A phenylalanine in a loop, flanked by arginine and glycine and followed closely by a methionine and another phenylalanine, marks this site on a DUF2141 domain-containing protein from Pseudomonadota. The partner is a helical minibinder of 88 residues. Nothing here has been tested at the bench: structures and binding effects all come from a model.

Target sequence: MSPCFSWKFSLAAGVLALLTPWVAAQPGGALDIMVAPVHSAQGAVRLSLYRDAATFRKEAQAVRVIELPAQQGALQFHVEGLEPGRYAVMVYHDENANQKLDLRFGMFPTEGYGLSQNPKVIGPPKFEDSAFEVKREGTQPLRIEMRY

Starting binder: QSLENISDEELQRLVNEFIDEDEEGKERFMERYKEKLDRIYEANFEKYRIYGNAEDEEEQRREGREEFDELLREEPEEFLRLIRALNQ

That phenylalanine is the target's Phe105, against which binder Glu67, Leu71 and Leu82 pack. The loop between the binder's second and third helices meets a neighbouring patch that includes target Met90, Leu101 and Tyr113. Each variant is compared with the reference, the best design up to that point.

## Variant 1: position 41

With p.Tyr41Arg, the binder is predicted to bind less avidly. Tyr41, on helix 2, hydrogen-bonds to the backbone of target Phe105. Arginine exchanges a rigid ring for a flexible, charged chain, but the variant has no reliable pose to show which property matters.

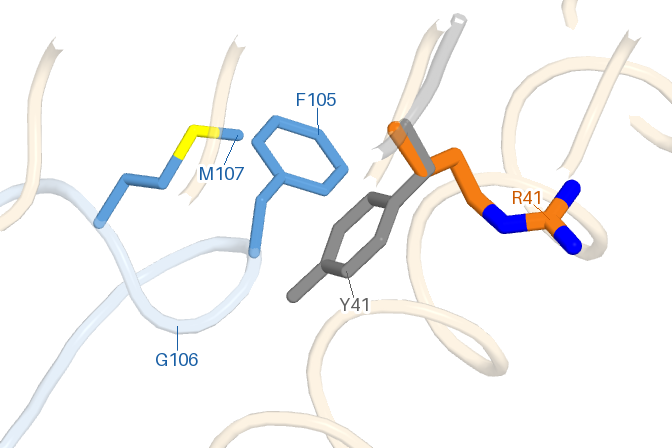
Binder p.Tyr41Arg near target Phe105, Gly106 and Met107, with the old side chain gray, the new one orange and target residues blue. Each close-up shows one of several predicted models, with close polar atoms joined by dashes; some don't hold up in repeat predictions, and the text doesn't count them.

## Variant 2: positions 50 and 86

The pair p.Ile50Gln/p.Leu86Thr seems to hurt predicted binding. Loop residue Ile50 rests on target Arg57, Met90 and Pro125, and Leu86, on helix 4, on target Phe108. Both replacements bring polar groups to largely greasy contacts, a plausible cost, though the model cannot place this binder with confidence.

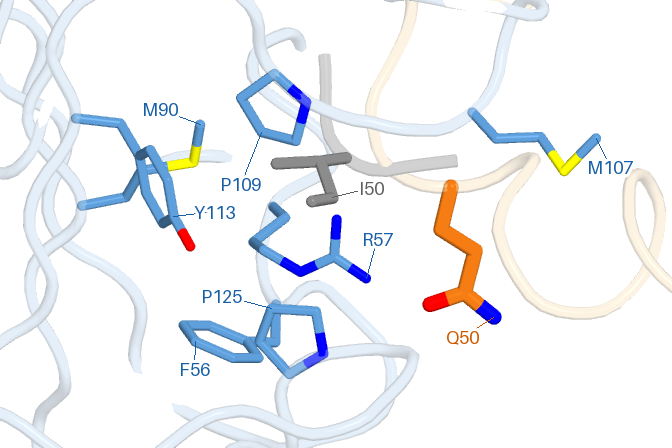
Binder p.Ile50Gln with target Arg57, Met90 and Pro125.

## Variant 3: positions 45, 50 and 67

For p.Phe45Leu/p.Ile50Leu/p.Glu67Asp, computed affinity is similar to the reference's. Leu45 keeps target Gly106 and adds Met107, while Leu50 trades Met90 and Pro125 for Leu101, Leu103, Pro109 and Tyr113. The shorter Asp67 still touches target Phe105 but loses the hydrogen bond to its backbone. Gains and losses may cancel, and the starting design remains the reference.

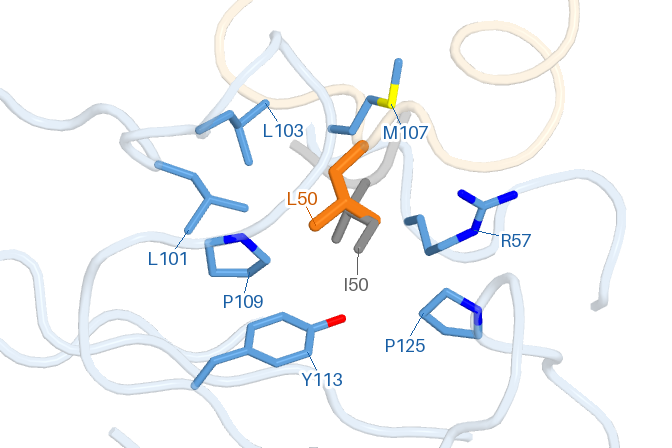
Binder p.Ile50Leu among target Leu101, Leu103, Pro109 and Tyr113.

## Variant 4: positions 48 and 67

When it comes to p.Tyr48Lys/p.Glu67Lys, modelled binding gets worse. Tyr48, on helix 2, covers target Met107, Phe108, Gly123 and Pro124, a surface that should suit a ring better than a charge. Lys67 reverses the charge of the helix 3 residue that bonds to target Phe105. No dependable pose emerges, and either mutation could be responsible.

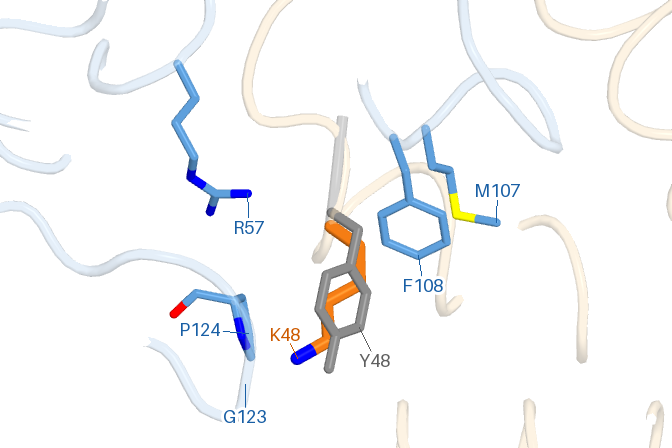
Binder p.Tyr48Lys with target Met107, Phe108, Gly123 and Pro124.

## Variant 5: position 51

With p.Tyr51Val, the binder is expected to bind much as before. The loop tyrosine packs against target Met90, Leu101, Pro109 and Tyr113, whereas valine only grazes Arg57, Lys58 and Glu59. The contacts do not explain why losing that packing costs so little. Tyr51 stays.

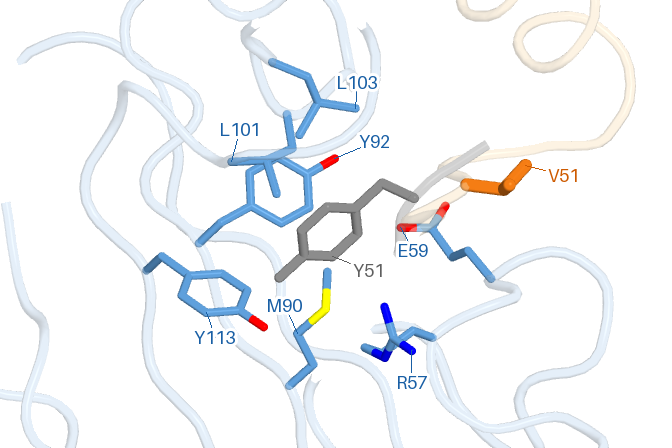
Binder p.Tyr51Val near target Arg57, Met90, Leu101 and Tyr113.

## Variant 6: positions 49 and 50

The combination p.Arg49Lys/p.Ile50Phe seems to help predicted binding. Arg49 only brushes target Arg57, and Lys49 has no lasting contact. Phe50 lies on target Tyr113, Val121 and Pro125, nonpolar partners well suited to a flat ring. Binder Asn53 gains hydrogen bonds to target Tyr92 and the Leu101 backbone, while binder Tyr48 leaves Gly123 and Pro124. Both mutations enter the reference.

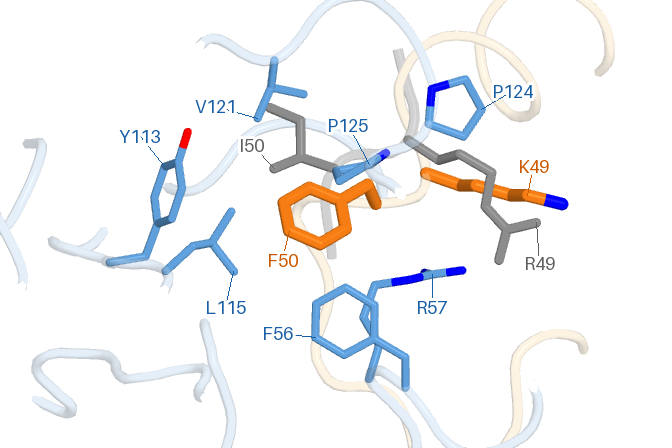
Binder p.Arg49Lys/p.Ile50Phe with target Arg57, Tyr113, Val121 and Pro125.

## Variant 7: position 50

For p.Phe50Gln, computed affinity is lower. Glutamine keeps target Pro125 but leaves Tyr113 and Val121 for Gly123 and Pro124, and binder Asn53 loses its hydrogen bonds. This single change suggests that the patch prefers a hydrophobic ring to a polar amide.

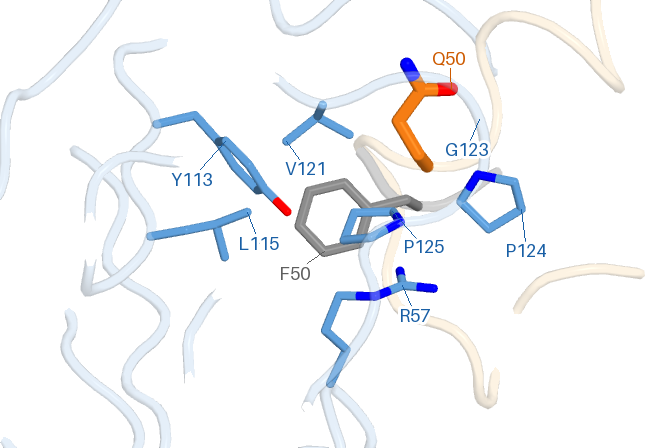
Binder p.Phe50Gln with target Tyr113, Val121, Pro124 and Pro125.

## Variant 8: positions 48, 50 and 55

Turning to p.Tyr48Asp/p.Phe50Tyr/p.Glu55Tyr, modelled binding weakens. Asp48 retains target Met107 but loses Phe108. Tyr50 gives up the phenylalanine's packing and instead hydrogen-bonds through its backbone to target Arg57. Position 55, on helix 3, goes from skimming target Ala60 to no persistent contact. Lost hydrophobic packing is the likely cost, though the tyrosine's hydroxyl cannot be singled out.

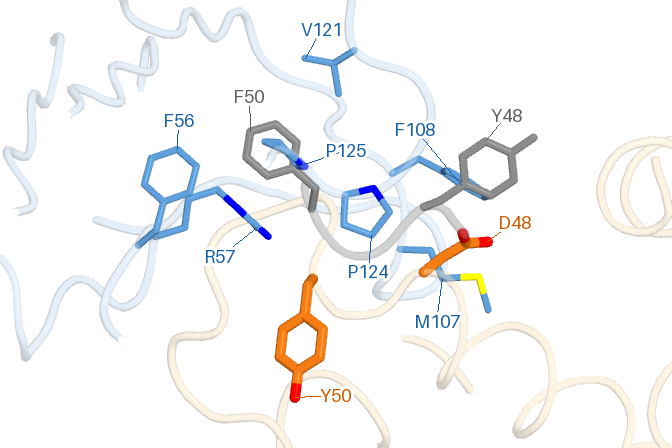
Binder p.Tyr48Asp/p.Phe50Tyr with target Arg57, Met107, Phe108 and Pro125.

## Variant 9: position 60

With p.Gln60Glu, the binder is predicted to bind more avidly. On helix 3, Gln60 touches target Leu103 and Gly106 and bonds to the latter's backbone. Glutamate, nearly the same shape, keeps Leu103 and forms a salt bridge with target Lys100. That pairing apparently outweighs losing Gly106 and binder Asn53's hydrogen bonds. Glu60 is carried forward.

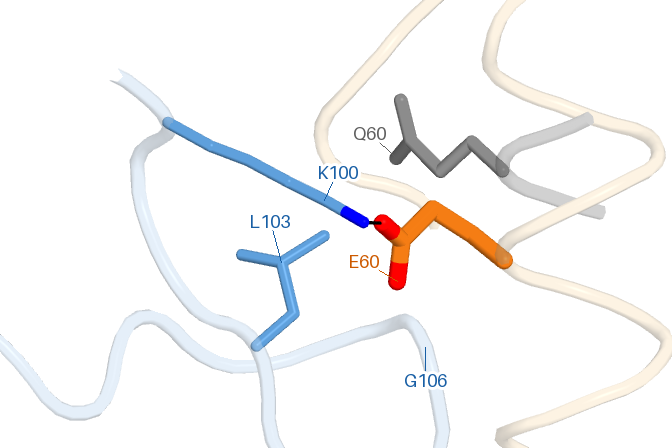
Binder p.Gln60Glu with target Lys100, Leu103 and Gly106.

## Variant 10: positions 47, 52 and 68

The set p.Lys47Arg/p.Gly52Ile/p.Phe68Met looks helpful to predicted binding. Position 47 stays marginal, near target Pro124. Where Gly52 scarcely reaches target Arg57, Ile52 packs on Lys58 and makes main-chain hydrogen bonds with the target's Arg57 and Glu59 backbones. Flexible Met68 settles against target Phe105, which Phe68 only grazes. Either new contact could contribute, and all three mutations are kept.

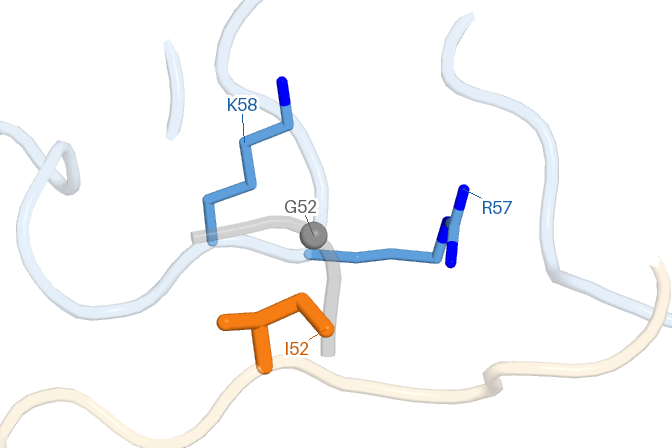
Binder p.Gly52Ile beside target Arg57 and Lys58.

## Variant 11: positions 45, 47 and 67

For p.Phe45Ala/p.Arg47Lys/p.Glu67Val, computed affinity is far lower. In the reference, Phe45 covers target Gly106 and Met107, Arg47 is peripheral, and Glu67 pairs with target Arg104 while bonding to the Phe105 backbone. Alanine removes the ring, and valine can make neither polar interaction. These are plausible losses, but no trustworthy pose is available to check them.

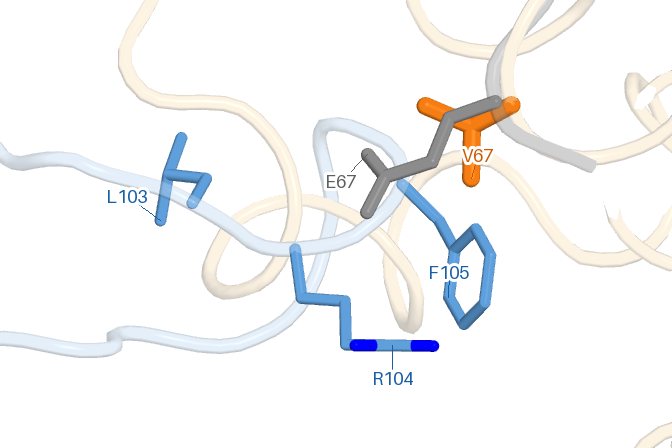
Binder p.Glu67Val with target Leu103, Arg104 and Phe105.

## Variant 12: positions 44 and 49

As for p.Asn44Ala/p.Lys49Gly, modelled binding improves. Ala44 keeps asparagine's contact with target Met107, without the polar amide. Gly49 gives up a backbone hydrogen bond to target Arg57 and makes little contact itself, but its neighbours gain: binder Tyr48 packs on target Ile122, Phe50 on Val121 and Tyr51 on Leu103. Glycine's backbone freedom may let the loop seat better.

Binder Glu67 loses its packing on target Arg104, and Tyr41 its hydrogen bond to Phe105, so that bond appears dispensable here. Both mutations join the reference.

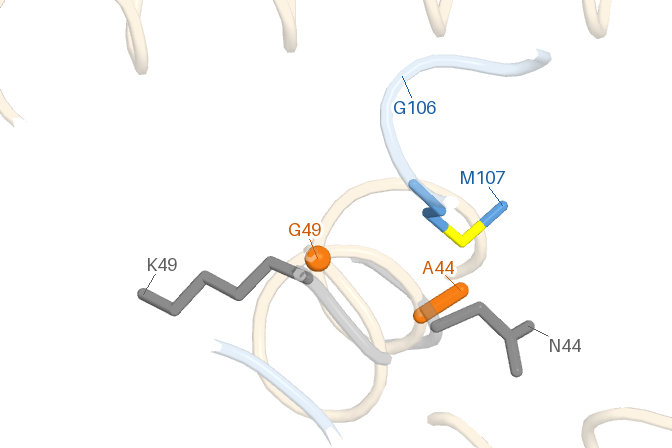
Binder p.Asn44Ala/p.Lys49Gly with target Gly106 and Met107.

## Variant 13: positions 49, 50 and 64

With p.Gly49Arg/p.Phe50Leu/p.Gly64Ser, the binder is expected to bind less avidly. Phe50 by now lies among target Leu101, Pro109, Tyr113, Val121 and Pro125; leucine loses Leu101 and Val121 and picks up Met90. The backbones of Arg49 and Leu50 bond to target Arg57, and Ser64 bonds to the Phe105 backbone. However, the pose shifts, pulling binder Tyr48 off target Ile122 and Tyr51 off Leu103. The new hydrogen bonds apparently do not repay the lost packing.

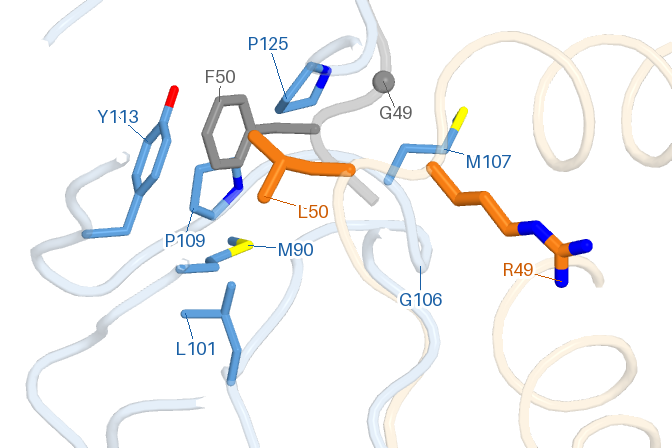
Binder p.Gly49Arg/p.Phe50Leu with target Met90, Leu101, Met107 and Tyr113.

## Variant 14: positions 46, 47 and 52

The trio p.Glu46Ser/p.Arg47Asp/p.Ile52Val seems to impair predicted binding. Positions 46 and 47 remain at the fringe, around target Ile122 to Pro124. Ile52 now sits on target Met90, Tyr92 and Leu101, and valine touches the same residues. The smaller side chain may fill the space less well, but the contacts give no clear explanation.

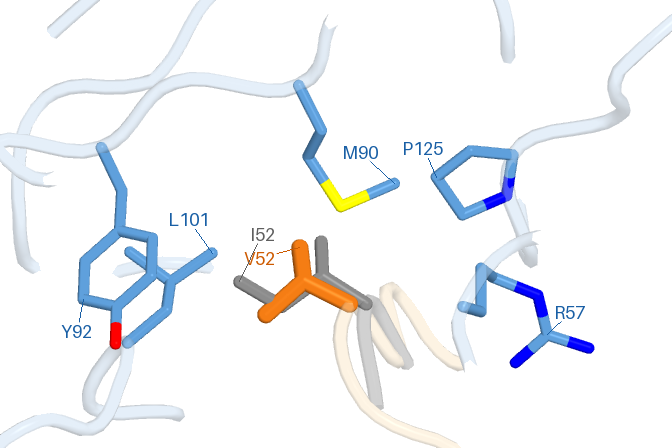
Binder p.Ile52Val against target Met90, Tyr92 and Leu101.

## Variant 15: positions 50 and 52

For p.Phe50Trp/p.Ile52Tyr, computed affinity is much lower. Trp50 keeps the phenylalanine's packing partners, adds target Met90 and bonds to the Gly123 backbone, but loses the main-chain hydrogen bond with Met107. Tyr52 leaves target Leu101, reaching Arg57 and hydrogen-bonding to the target's Ser48 and Glu59. Meanwhile target Arg57 loses its backbone bond with binder Ala54 and its salt bridge with binder Glu57. Together, the larger rings probably crowd the loop out of position.

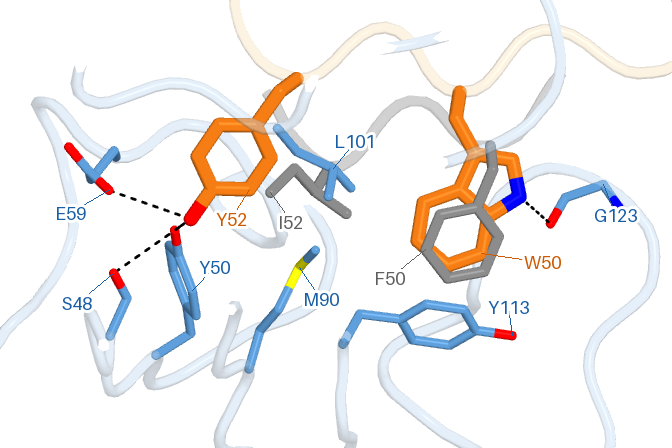
Binder p.Phe50Trp/p.Ile52Tyr with target Ser48, Glu59, Met90, Tyr113 and Gly123.

## Variant 16: positions 44 and 86

When it comes to p.Ala44Asn/p.Leu86Arg, modelled binding gets much worse. Asn44 still touches target Met107. Arg86 keeps target Phe108 but loses the leucine's contact with Met107, as does binder Tyr48. A charge beside this hydrophobic pair is the likelier problem, since earlier references accommodate Asn44, but the effects are not separated.

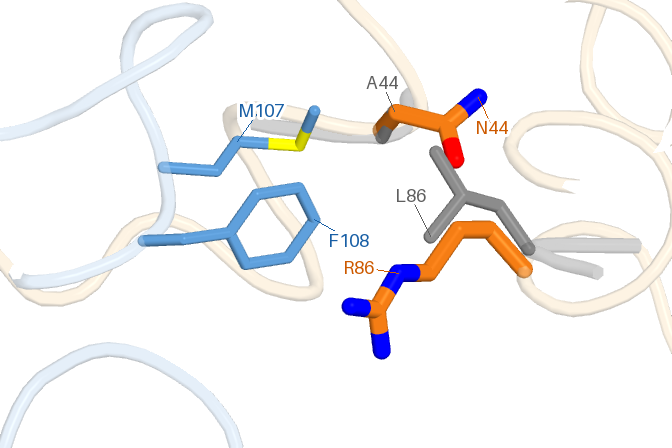
Binder p.Ala44Asn/p.Leu86Arg with target Met107 and Phe108.

## Variant 17: positions 48 and 50

With p.Tyr48Leu/p.Phe50Met, the binder is predicted to bind far less avidly. Leu48 keeps target Met107 but no longer reaches Ile122. Met50 preserves the main-chain bond with Met107 and most of the packing, losing Leu101. Hydrophobicity alone seems insufficient: the breadth and rigidity of one or both rings probably matter.

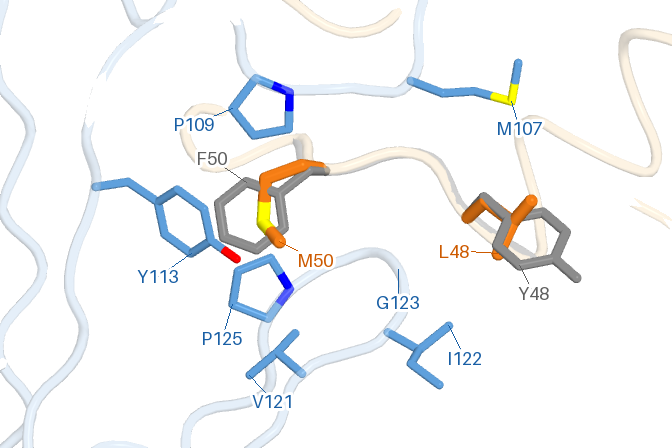
Binder p.Tyr48Leu/p.Phe50Met with target Met107, Tyr113, Val121 and Ile122.

## What the target wants

The best design is variant 12, which has a confidently modelled interface and is predicted to bind far better than the start. It carries p.Asn44Ala/p.Lys47Arg/p.Arg49Gly/p.Ile50Phe/p.Gly52Ile/p.Gln60Glu/p.Phe68Met.

Final binder: QSLENISDEELQRLVNEFIDEDEEGKERFMERYKEKLDRIYEAAFERYGFYINAEDEEEERREGREEMDELLREEPEEFLRLIRALNQ

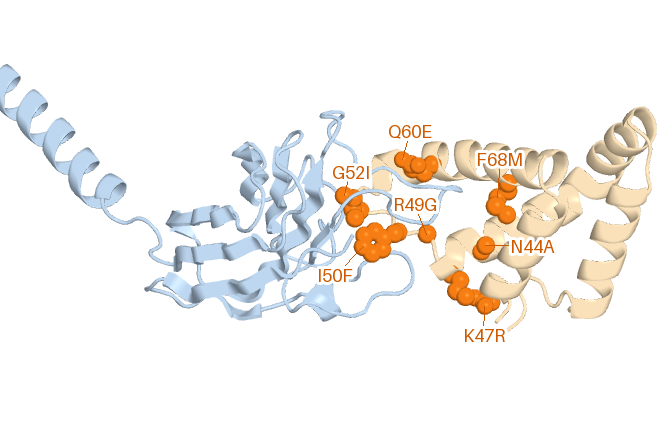
The final complex, with the target pale blue, the binder pale orange and side chains that differ from the start as orange spheres.

The predictions favor a closely fitted hydrophobic loop: binder Phe50 on the patch around target Tyr113, Ile52 on Met90, Tyr92 and Leu101, and a flexible Gly49 leading into them. Target Met107 takes the binder's small Ala44, aromatic Phe45 and Tyr48, and aliphatic Leu86, while target Phe105 takes nonpolar Met68, Leu71 and Leu82. Binder acids answer the target's surrounding bases: Glu57 pairs with Arg57, Glu59 with Lys100 and Glu67 with Arg104. Glu60 also helps on its own, though its salt bridge is absent from the final model.

The predictions disfavor arginine at binder position 41 and glutamine at 50. With less certainty, because the mutations come in groups, they also argue against polar or charged replacements at 48 and 86, losing the acid at 67, enlarging 50 and 52 together, and exchanging the rings at 48 and 50 for aliphatic chains.